# Side-chain choices in a minibinder against ZapA

The target is the cell division protein ZapA from Betaproteobacteria: MPYDLEGAAAFTALSKQLETTGLSRFELRRVGSIANAVEIQIEEGYGNSEAVMHLIKALYAVACTYEKARASKIAAVIKKMESLVSTMKA

The starting design is a minibinder of 91 residues: MSERRVRSFVRRIVESFARRHPGSPRYHEVAGLAYTLIPYIVYGVSEEKFLRILGRLRAVLRPYPEYSDDLKRLLDMFIEASRERARREGR

Folding the sequences together gives this model.
């Protein structure tokens, strides 16, 4: 698969938006690990894949652990991530 | 090493986790990380990235020691596949 460095950079920018949603250091570490796995998949050309679908759902699972207002902020960023990867070549 | 063989092994781990731990909040993390390893084993893109993702899967599965042998076998499959690729390329 051809590398998708532009897609990976776009995803990284969204990852950085998650840092402004009030996550704790522990939660940022967990979210960052998941996001980095997605970024690696995008870089390798697998952005629109079953693995990425699961990793996006894992990010939503993190969002579900917060109170409603914060969860909404986090989910909005994840939805942008989901939209981005869904436009990538399968 | 064939993609079907690797995918079948990974799917077995993921399905076992779903059966043993229904409703676990870690299910999609386990599935996503496990499926991420498939192309690294099959195509051998990067040992560093493979070990990094395997390490993360191991961290997620740390409370579930029943998968320790499966994690070890994923590494063995990567090594075996890497040796097969080297032989085909005349190394």
């Amino acid at each position: 698969m051809p590398y998708d460095l532009e897609g990976a950079a776009a995803f990284t920018a969204l990852s950085k938006q998650l840092e402004t949603t009030g996550l704790s250091r522990f939660e940022l570490r967990r979210v960052g690990s998941i996001a980095n796995a997605v970024e690696i998949q995008i870089e390798e050309g697998y952005g629109n894949s079953e693995a990425v679908m699961h990793l996006i759902k894992a990010l939503y699972a993190v969002a579900c652990t917060y109170e409603k207002a914060r969860a909404s902020k986090i989910a909005a960023v994840i939805k942008k991530m989901e939209s981005l990867v869904s436009t990538m070549k399968a | 090493m064939s993609e079907r063989r690797v995918r079948s092994f990974v799917r077995r781990i993921v399905e076992s986790f779903a059966r043993r731990h229904p409703g676990s909040p870690r299910y999609h993390e386990v599935a996503g990380l496990a499926y991420t390893l498939i192309p690294y084993i099959v195509y051998g893109v990067s040992e560093e990235k493979f070990l990094r993702i395997l390490g993360r899967l191991r961290a997620v599965l740390r409370p579930y020691p029943e998968y320790s042998d499966d994690l070890k076998r994923l590494l063995d499959m990567f090594i075996e596949a890497s040796r097969e690729r080297a032989r085909r390329e005349g190394r």

The site on ZapA is mostly helical. It offers nonpolar surface at I34, A37, I40, A51, L55 and A58, polar groups at S33, N36, Q41 and H54, and charges at R30, E43, E44, E50 and K57, with Y46 in a loop. The binder meets it mainly through helices 2 and 3.

Each trial compares a variant with the parent, the best design up to that point. All structures and binding effects described here are computed, and none is measured.

## Trial 1: Y27→F and Y40→M

Both mutations lie in binder helix 2, where Y27 rests against target H54 and Y40 only grazes target I40, Q41 and E44. Together they are predicted to impair binding. The variant cannot be placed reliably on ZapA, so contacts do not explain the loss, and neither mutation can be blamed alone. The starting design remains the parent.

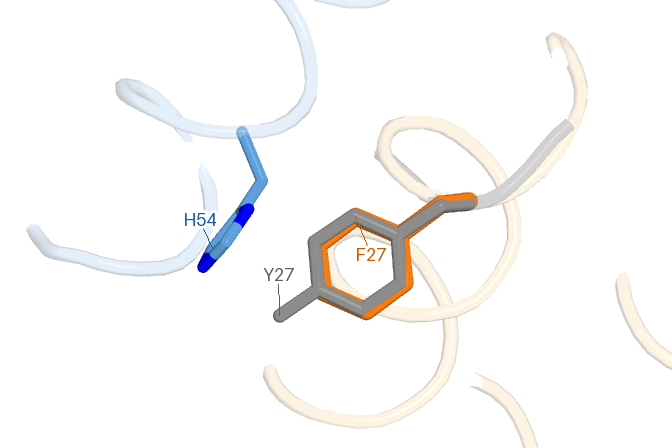
Y27→F beside target H54, overlaid on the parent's pose, with the old side chain gray, the new one orange and target residues blue. Dashes in these pictures mark polar contacts in a single prediction; the text counts only contacts that most of the models share.

## Trial 2: H28→D and K49→G

Binder H28, in helix 2, hydrogen-bonds to target H54 and lies against H54, K57 and A58. Binder K49, in helix 3, forms salt bridges with target E43 and E44. Replacing both is predicted to impair binding, and the parent stays. No dependable pose emerges. Aspartate lacks the ring and glycine cannot form a salt bridge, so either mutation could contribute.

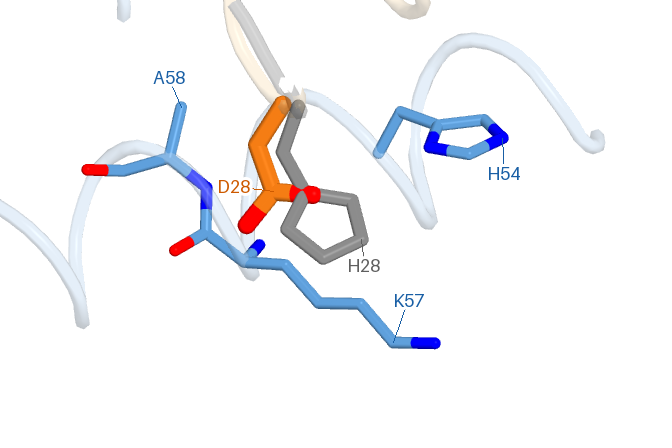
H28→D on the parent's pose, with target H54, K57 and A58.

## Trial 3: E29→K

This mutation reverses a charge in binder helix 2, where E29 pairs with target R30 and touches target I34. The reversal is predicted to impair binding and is dropped. The variant's placement is uncertain, but lysine probably turns an attraction to the target arginine into a repulsion.

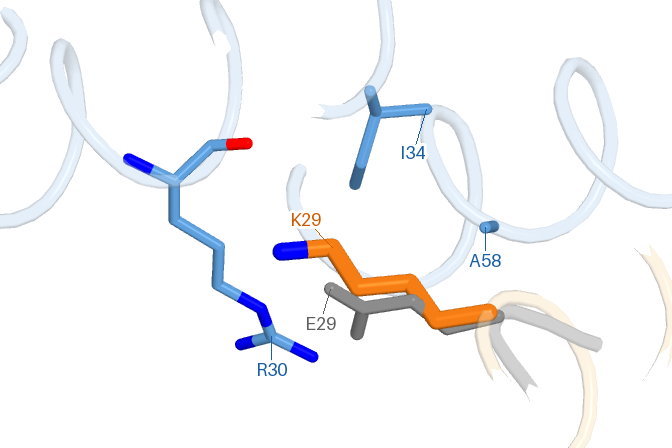
E29→K superimposed on the parent's pose, near target R30, I34 and A58.

## Trial 4: Y27→D

Binder Y27, which leans on target H54, becomes a short acidic residue. Predicted binding is essentially unchanged, and the parent is retained. Binder D27 makes no consistent contact with ZapA, which suggests that the tyrosine's contact contributes little.

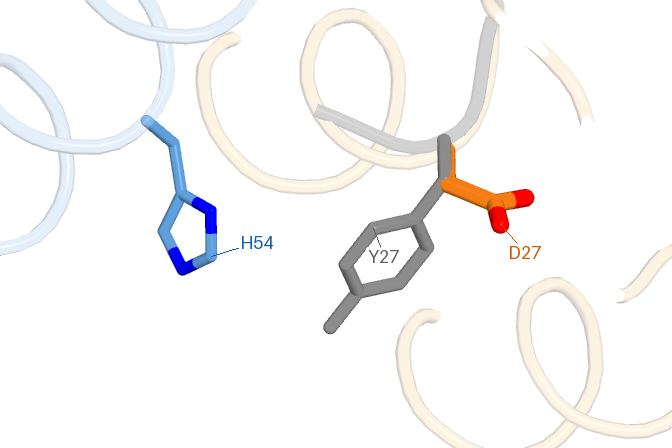
Y27→D next to target H54.

## Trial 5: H28→N and Y40→N

Asparagine replaces binder H28, which engages target H54, K57 and A58, and binder Y40, which brushes target I40, Q41 and E44. The pair is predicted to impair binding and is set aside. There is no trustworthy pose to inspect. Asparagine can form hydrogen bonds but covers less surface than either ring, a possible cost that this trial cannot assign to one position.

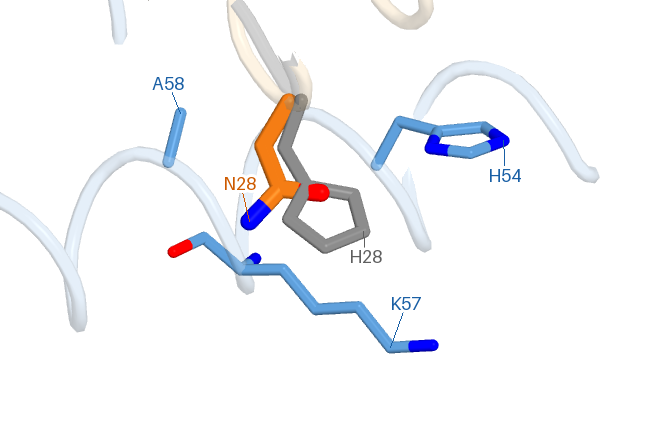
H28→N laid over the parent's pose, with target H54, K57 and A58.

## Trial 6: G32→A

Binder G32, in helix 2, makes only faint contact with target A51, H54 and L55. Adding a methyl group is predicted to impair binding, so glycine stays. The variant has no well-defined placement. A likely explanation is that the binder's backbone comes too close to ZapA here to leave room for a side chain.

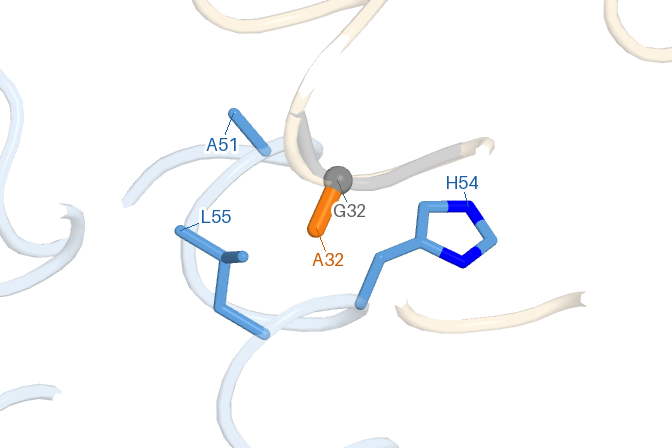
G32→A on the parent's pose, facing target A51, H54 and L55.

## Trial 7: T36→H

Binder T36 sits a turn further along helix 2, against target Q41. Histidine here is predicted to impair binding and is not kept. The complex is too uncertain to show new contacts, although the ring may simply be too bulky for this space.

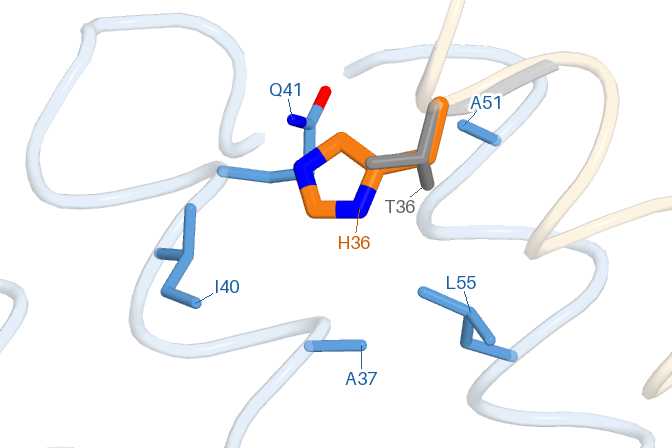
T36→H overlaid on the parent's pose, among target A37, I40, Q41, A51 and L55.

## Trial 8: R56→H

In binder helix 3, R56 touches and hydrogen-bonds to target N36. The mutation is predicted to improve binding greatly, and this variant becomes the parent.

Binder H56 lies against target S33 and hydrogen-bonds to it. Elsewhere, binder E29 gains contact with target A58, and binder I53 with target I40. The compact ring may suit the small serine while letting the helices settle closer than a long arginine allows.

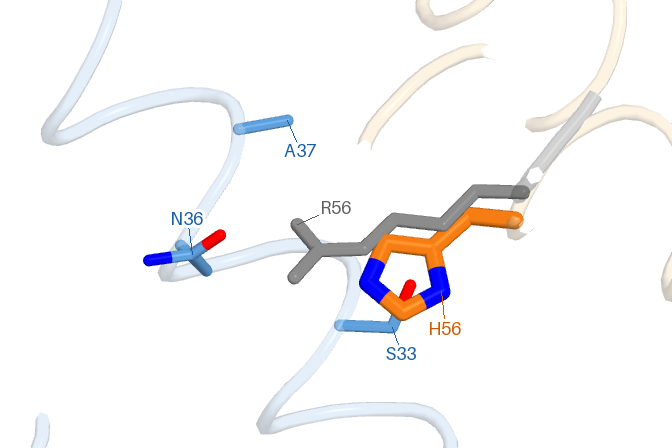
R56→H with target S33, N36 and A37.

## Trial 9: G32→D

Aspartate replaces binder G32, the glycine that skims target A51, H54 and L55. It is predicted to impair binding severely, and the parent stands. No reliable pose results. Crowding is a plausible cause, perhaps compounded by the cost of burying a charge.

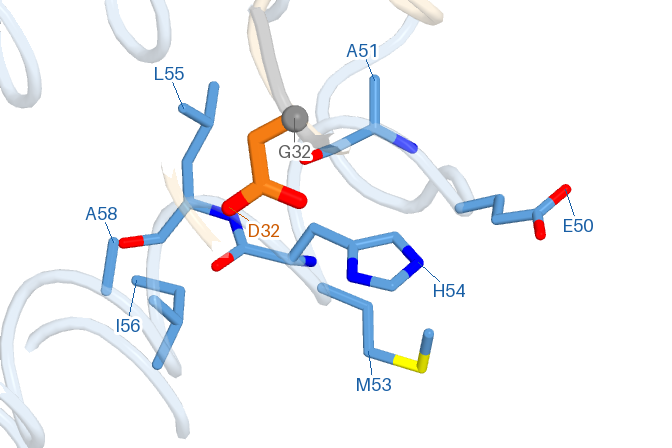
G32→D on the parent's pose, with nearby target residues including A51, H54 and L55.

## Trial 10: L33→A

Binder L33, in helix 2, makes a nonpolar contact with target L55. Shortening it is predicted to impair binding sharply, so the mutation is discarded. Binder A33 scarcely reaches target L55, and the hydrogen bond between binder H56 and target S33 disappears. Hydrophobic bulk here seems to fill the interface and support neighboring contacts.

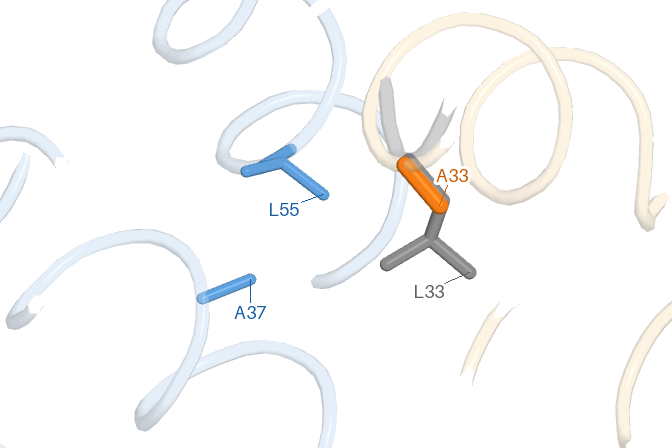
L33→A opposite target A37 and L55.

## Trial 11: G32→A

Alanine again replaces binder G32 beside target A51, H54 and L55, now in the parent carrying R56→H. This is predicted to impair binding greatly, and glycine is kept. The pose is once more uncertain. The gain in helix 3 apparently does nothing to make room for a methyl group here.

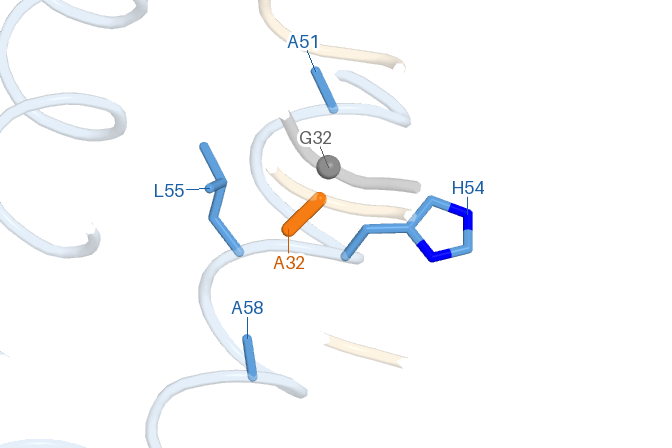
G32→A with target A51, H54, L55 and A58.

## Trial 12: H28→T and E29→Y

Binder H28 contacts target H54, K57 and A58, while binder E29 forms a salt bridge with target R30 and touches I34 and A58. Changing both neighbors is predicted to impair binding severely, leaving the parent in place. The variant cannot be positioned with confidence. Losing the histidine ring, losing the negative charge or adding tyrosine's bulk could each play a part.

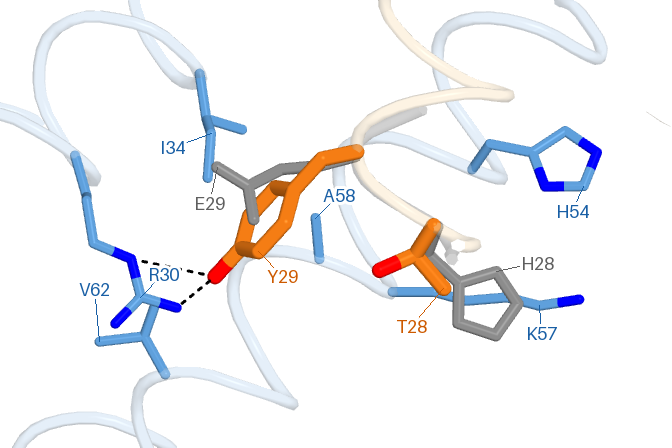
H28→T and E29→Y, with target R30, I34, H54, K57, A58 and V62.

## Trial 13: Y35→K

Binder Y35, in helix 2, lies across target E50, A51 and H54. Lysine is predicted to improve binding, and it joins R56→H in the new parent.

Binder K35 touches the same residues and adds a salt bridge to target E50. Its hydrocarbon stem probably stands in for the ring while its tip complements the acid. Other contacts shift too: the backbone of binder P25 hydrogen-bonds to target R30, binder Y40 hydrogen-bonds to target Q41, and binder T36 reaches target A51. Binder R26, E29 and Y40 lose their packing against target R30, A58 and I40, respectively.

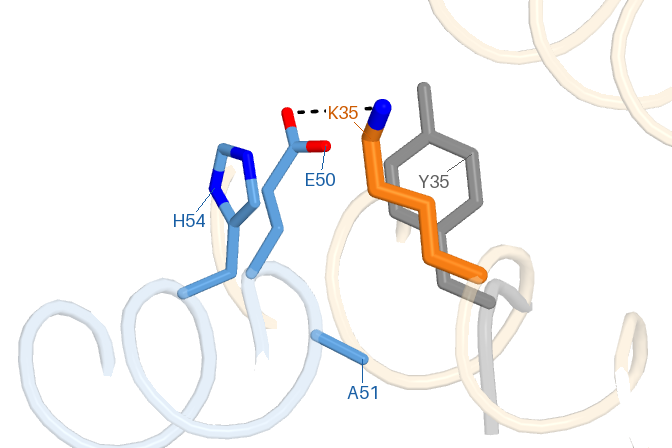
Y35→K alongside target E50, A51 and H54.

## Trial 14: G32→H

Histidine replaces binder G32, which lightly touches target A51, H54 and L55. The mutation is predicted to impair binding heavily and is rejected. As with alanine and aspartate, no credible pose is found. Small, acidic and aromatic replacements all fare poorly, pointing to lack of space as the shared problem.

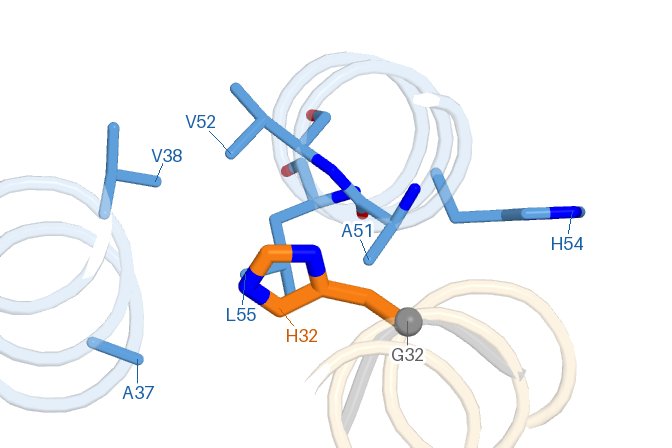
G32→H superimposed on the parent's pose, amid target A37, V38, A51, V52, H54 and L55.

## Trial 15: T36→S

Binder T36 now contacts target Q41 and A51, and serine keeps its hydroxyl while removing its methyl group. Binding is predicted to stay about the same, so the parent keeps threonine. Binder S36 retains only the contact with target Q41. Binder I53 gains contact with target I40, while binder V45 loses it with target E44. Taken with T36→H, this suggests that small size matters more than the methyl.

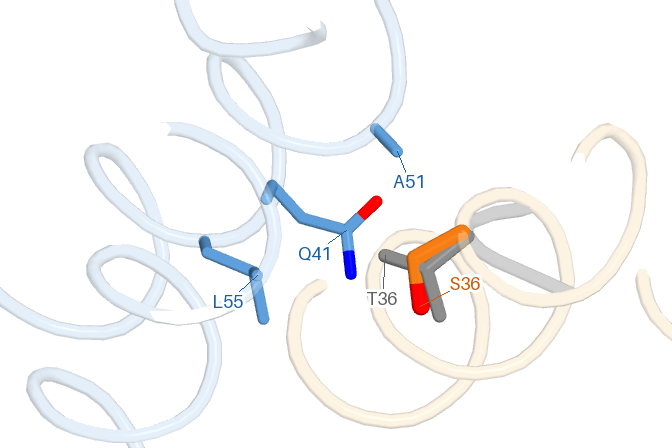
T36→S near target Q41, A51 and L55.

## Trial 16: L33→F and Y40→M

Binder L33 touches target L55, while binder Y40 hydrogen-bonds to target Q41 and rests on E44. In combination, the mutations are predicted to improve binding, and both pass into the parent.

Binder F33 spans target S33, I34, A37 and L55, whereas binder M40 just grazes target I40. Binder T36 gains a hydrogen bond to target Q41, and binder R26 and I53 settle against target R30 and I40, respectively. Binder P25 loses its hydrogen bond to target R30, and binder T36 and K49 lose their respective packing against target A51 and E44.

Fuller coverage of a largely nonpolar patch is a reasonable explanation, consistent with L33→A. Neither mutation is tested alone, however, so the credit belongs to the pair.

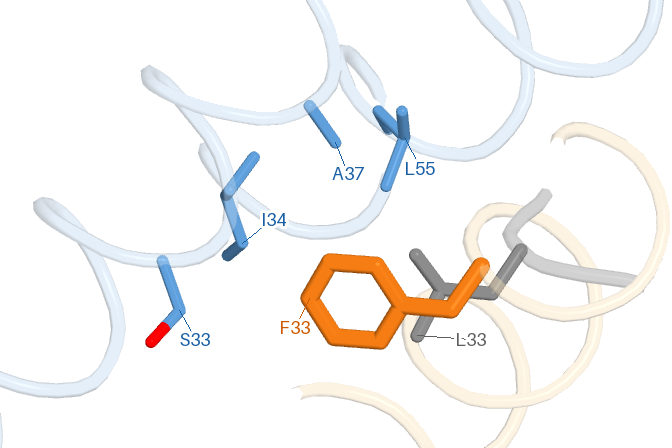
L33→F with target S33, I34, A37 and L55.

## Trial 17: Y43→W

Binder Y43, in helix 2, has only a glancing contact with target Y46. Tryptophan leaves predicted binding much as it is and is not adopted. Its contact with target Y46 is just as marginal, so a larger ring seems to find little extra surface to cover.

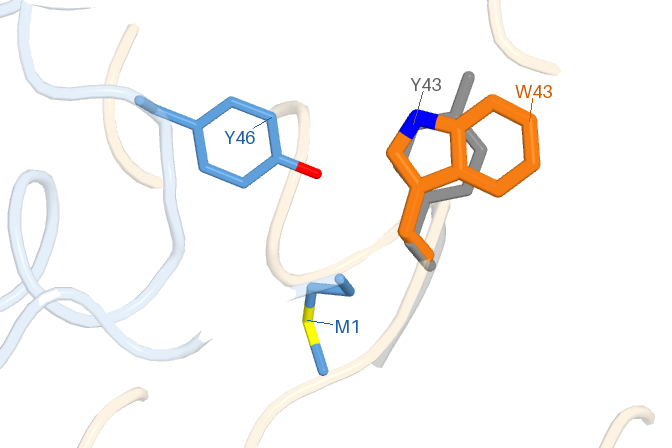
Y43→W with target M1 and Y46.

## Trial 18: H28→T

Binder H28, which hydrogen-bonds to target H54 and lies against H54, K57 and A58, now changes on its own. Threonine is predicted to impair binding, and the parent is unchanged. Binder T28 still touches target K57 and A58 but no longer engages H54. Binder Y27 also loses contact with target H54, although binder K35 gains a hydrogen bond to it. Threonine is probably too short to replace the ring's interaction with the target histidine.

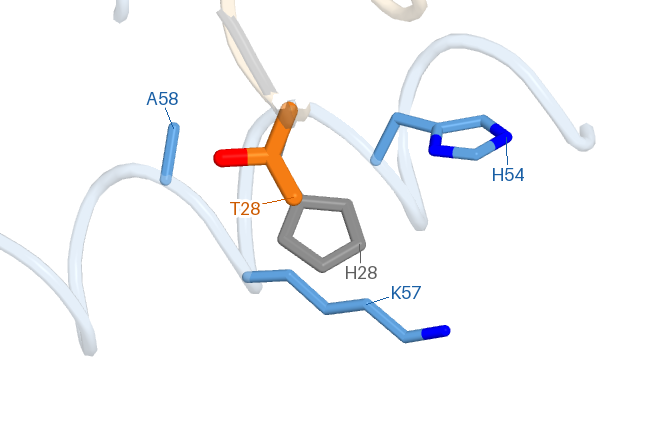
H28→T beside target H54, K57 and A58.

## The best design

The variant from trial 16 ranks highest, carrying L33→F, Y35→K, Y40→M and R56→H: MSERRVRSFVRRIVESFARRHPGSPRYHEVAGFAKTLIPMIVYGVSEEKFLRILGHLRAVLRPYPEYSDDLKRLLDMFIEASRERARREGR

Together these mutations are predicted to improve binding greatly over the starting design, and the interface is modelled with confidence.

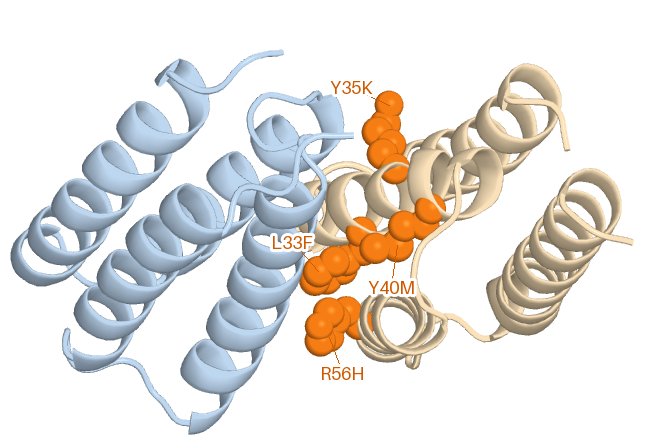
The whole final complex, with ZapA pale blue, the binder pale orange and side chains that differ from the start as orange spheres.

## What ZapA wants from a binder

The predictions favor a closely fitting helix 2, with glycine at binder position 32 and a large hydrophobic residue at 33 facing target L55. The best design has phenylalanine there, introduced together with methionine at 40. Binder position 28 favors histidine against target H54, and position 36 accepts a small threonine or serine beside target Q41. In helix 3, histidine is strongly preferred to arginine at 56, where it hydrogen-bonds to target S33 and N36 in the final model, while binder I53 covers target A37 and I40.

Complementary charges are also favored: glutamate at binder position 29 for target R30, and lysine at 35 for target E50. Binder K49 pairs with target E43 and E44, though its contribution is never isolated. Single mutations at binder positions 27 and 43 make little predicted difference. The changes to avoid in the binder are adding a side chain at 32, cutting back the bulk at 33, removing the ring at 28, placing a positive charge at 29 and crowding position 36.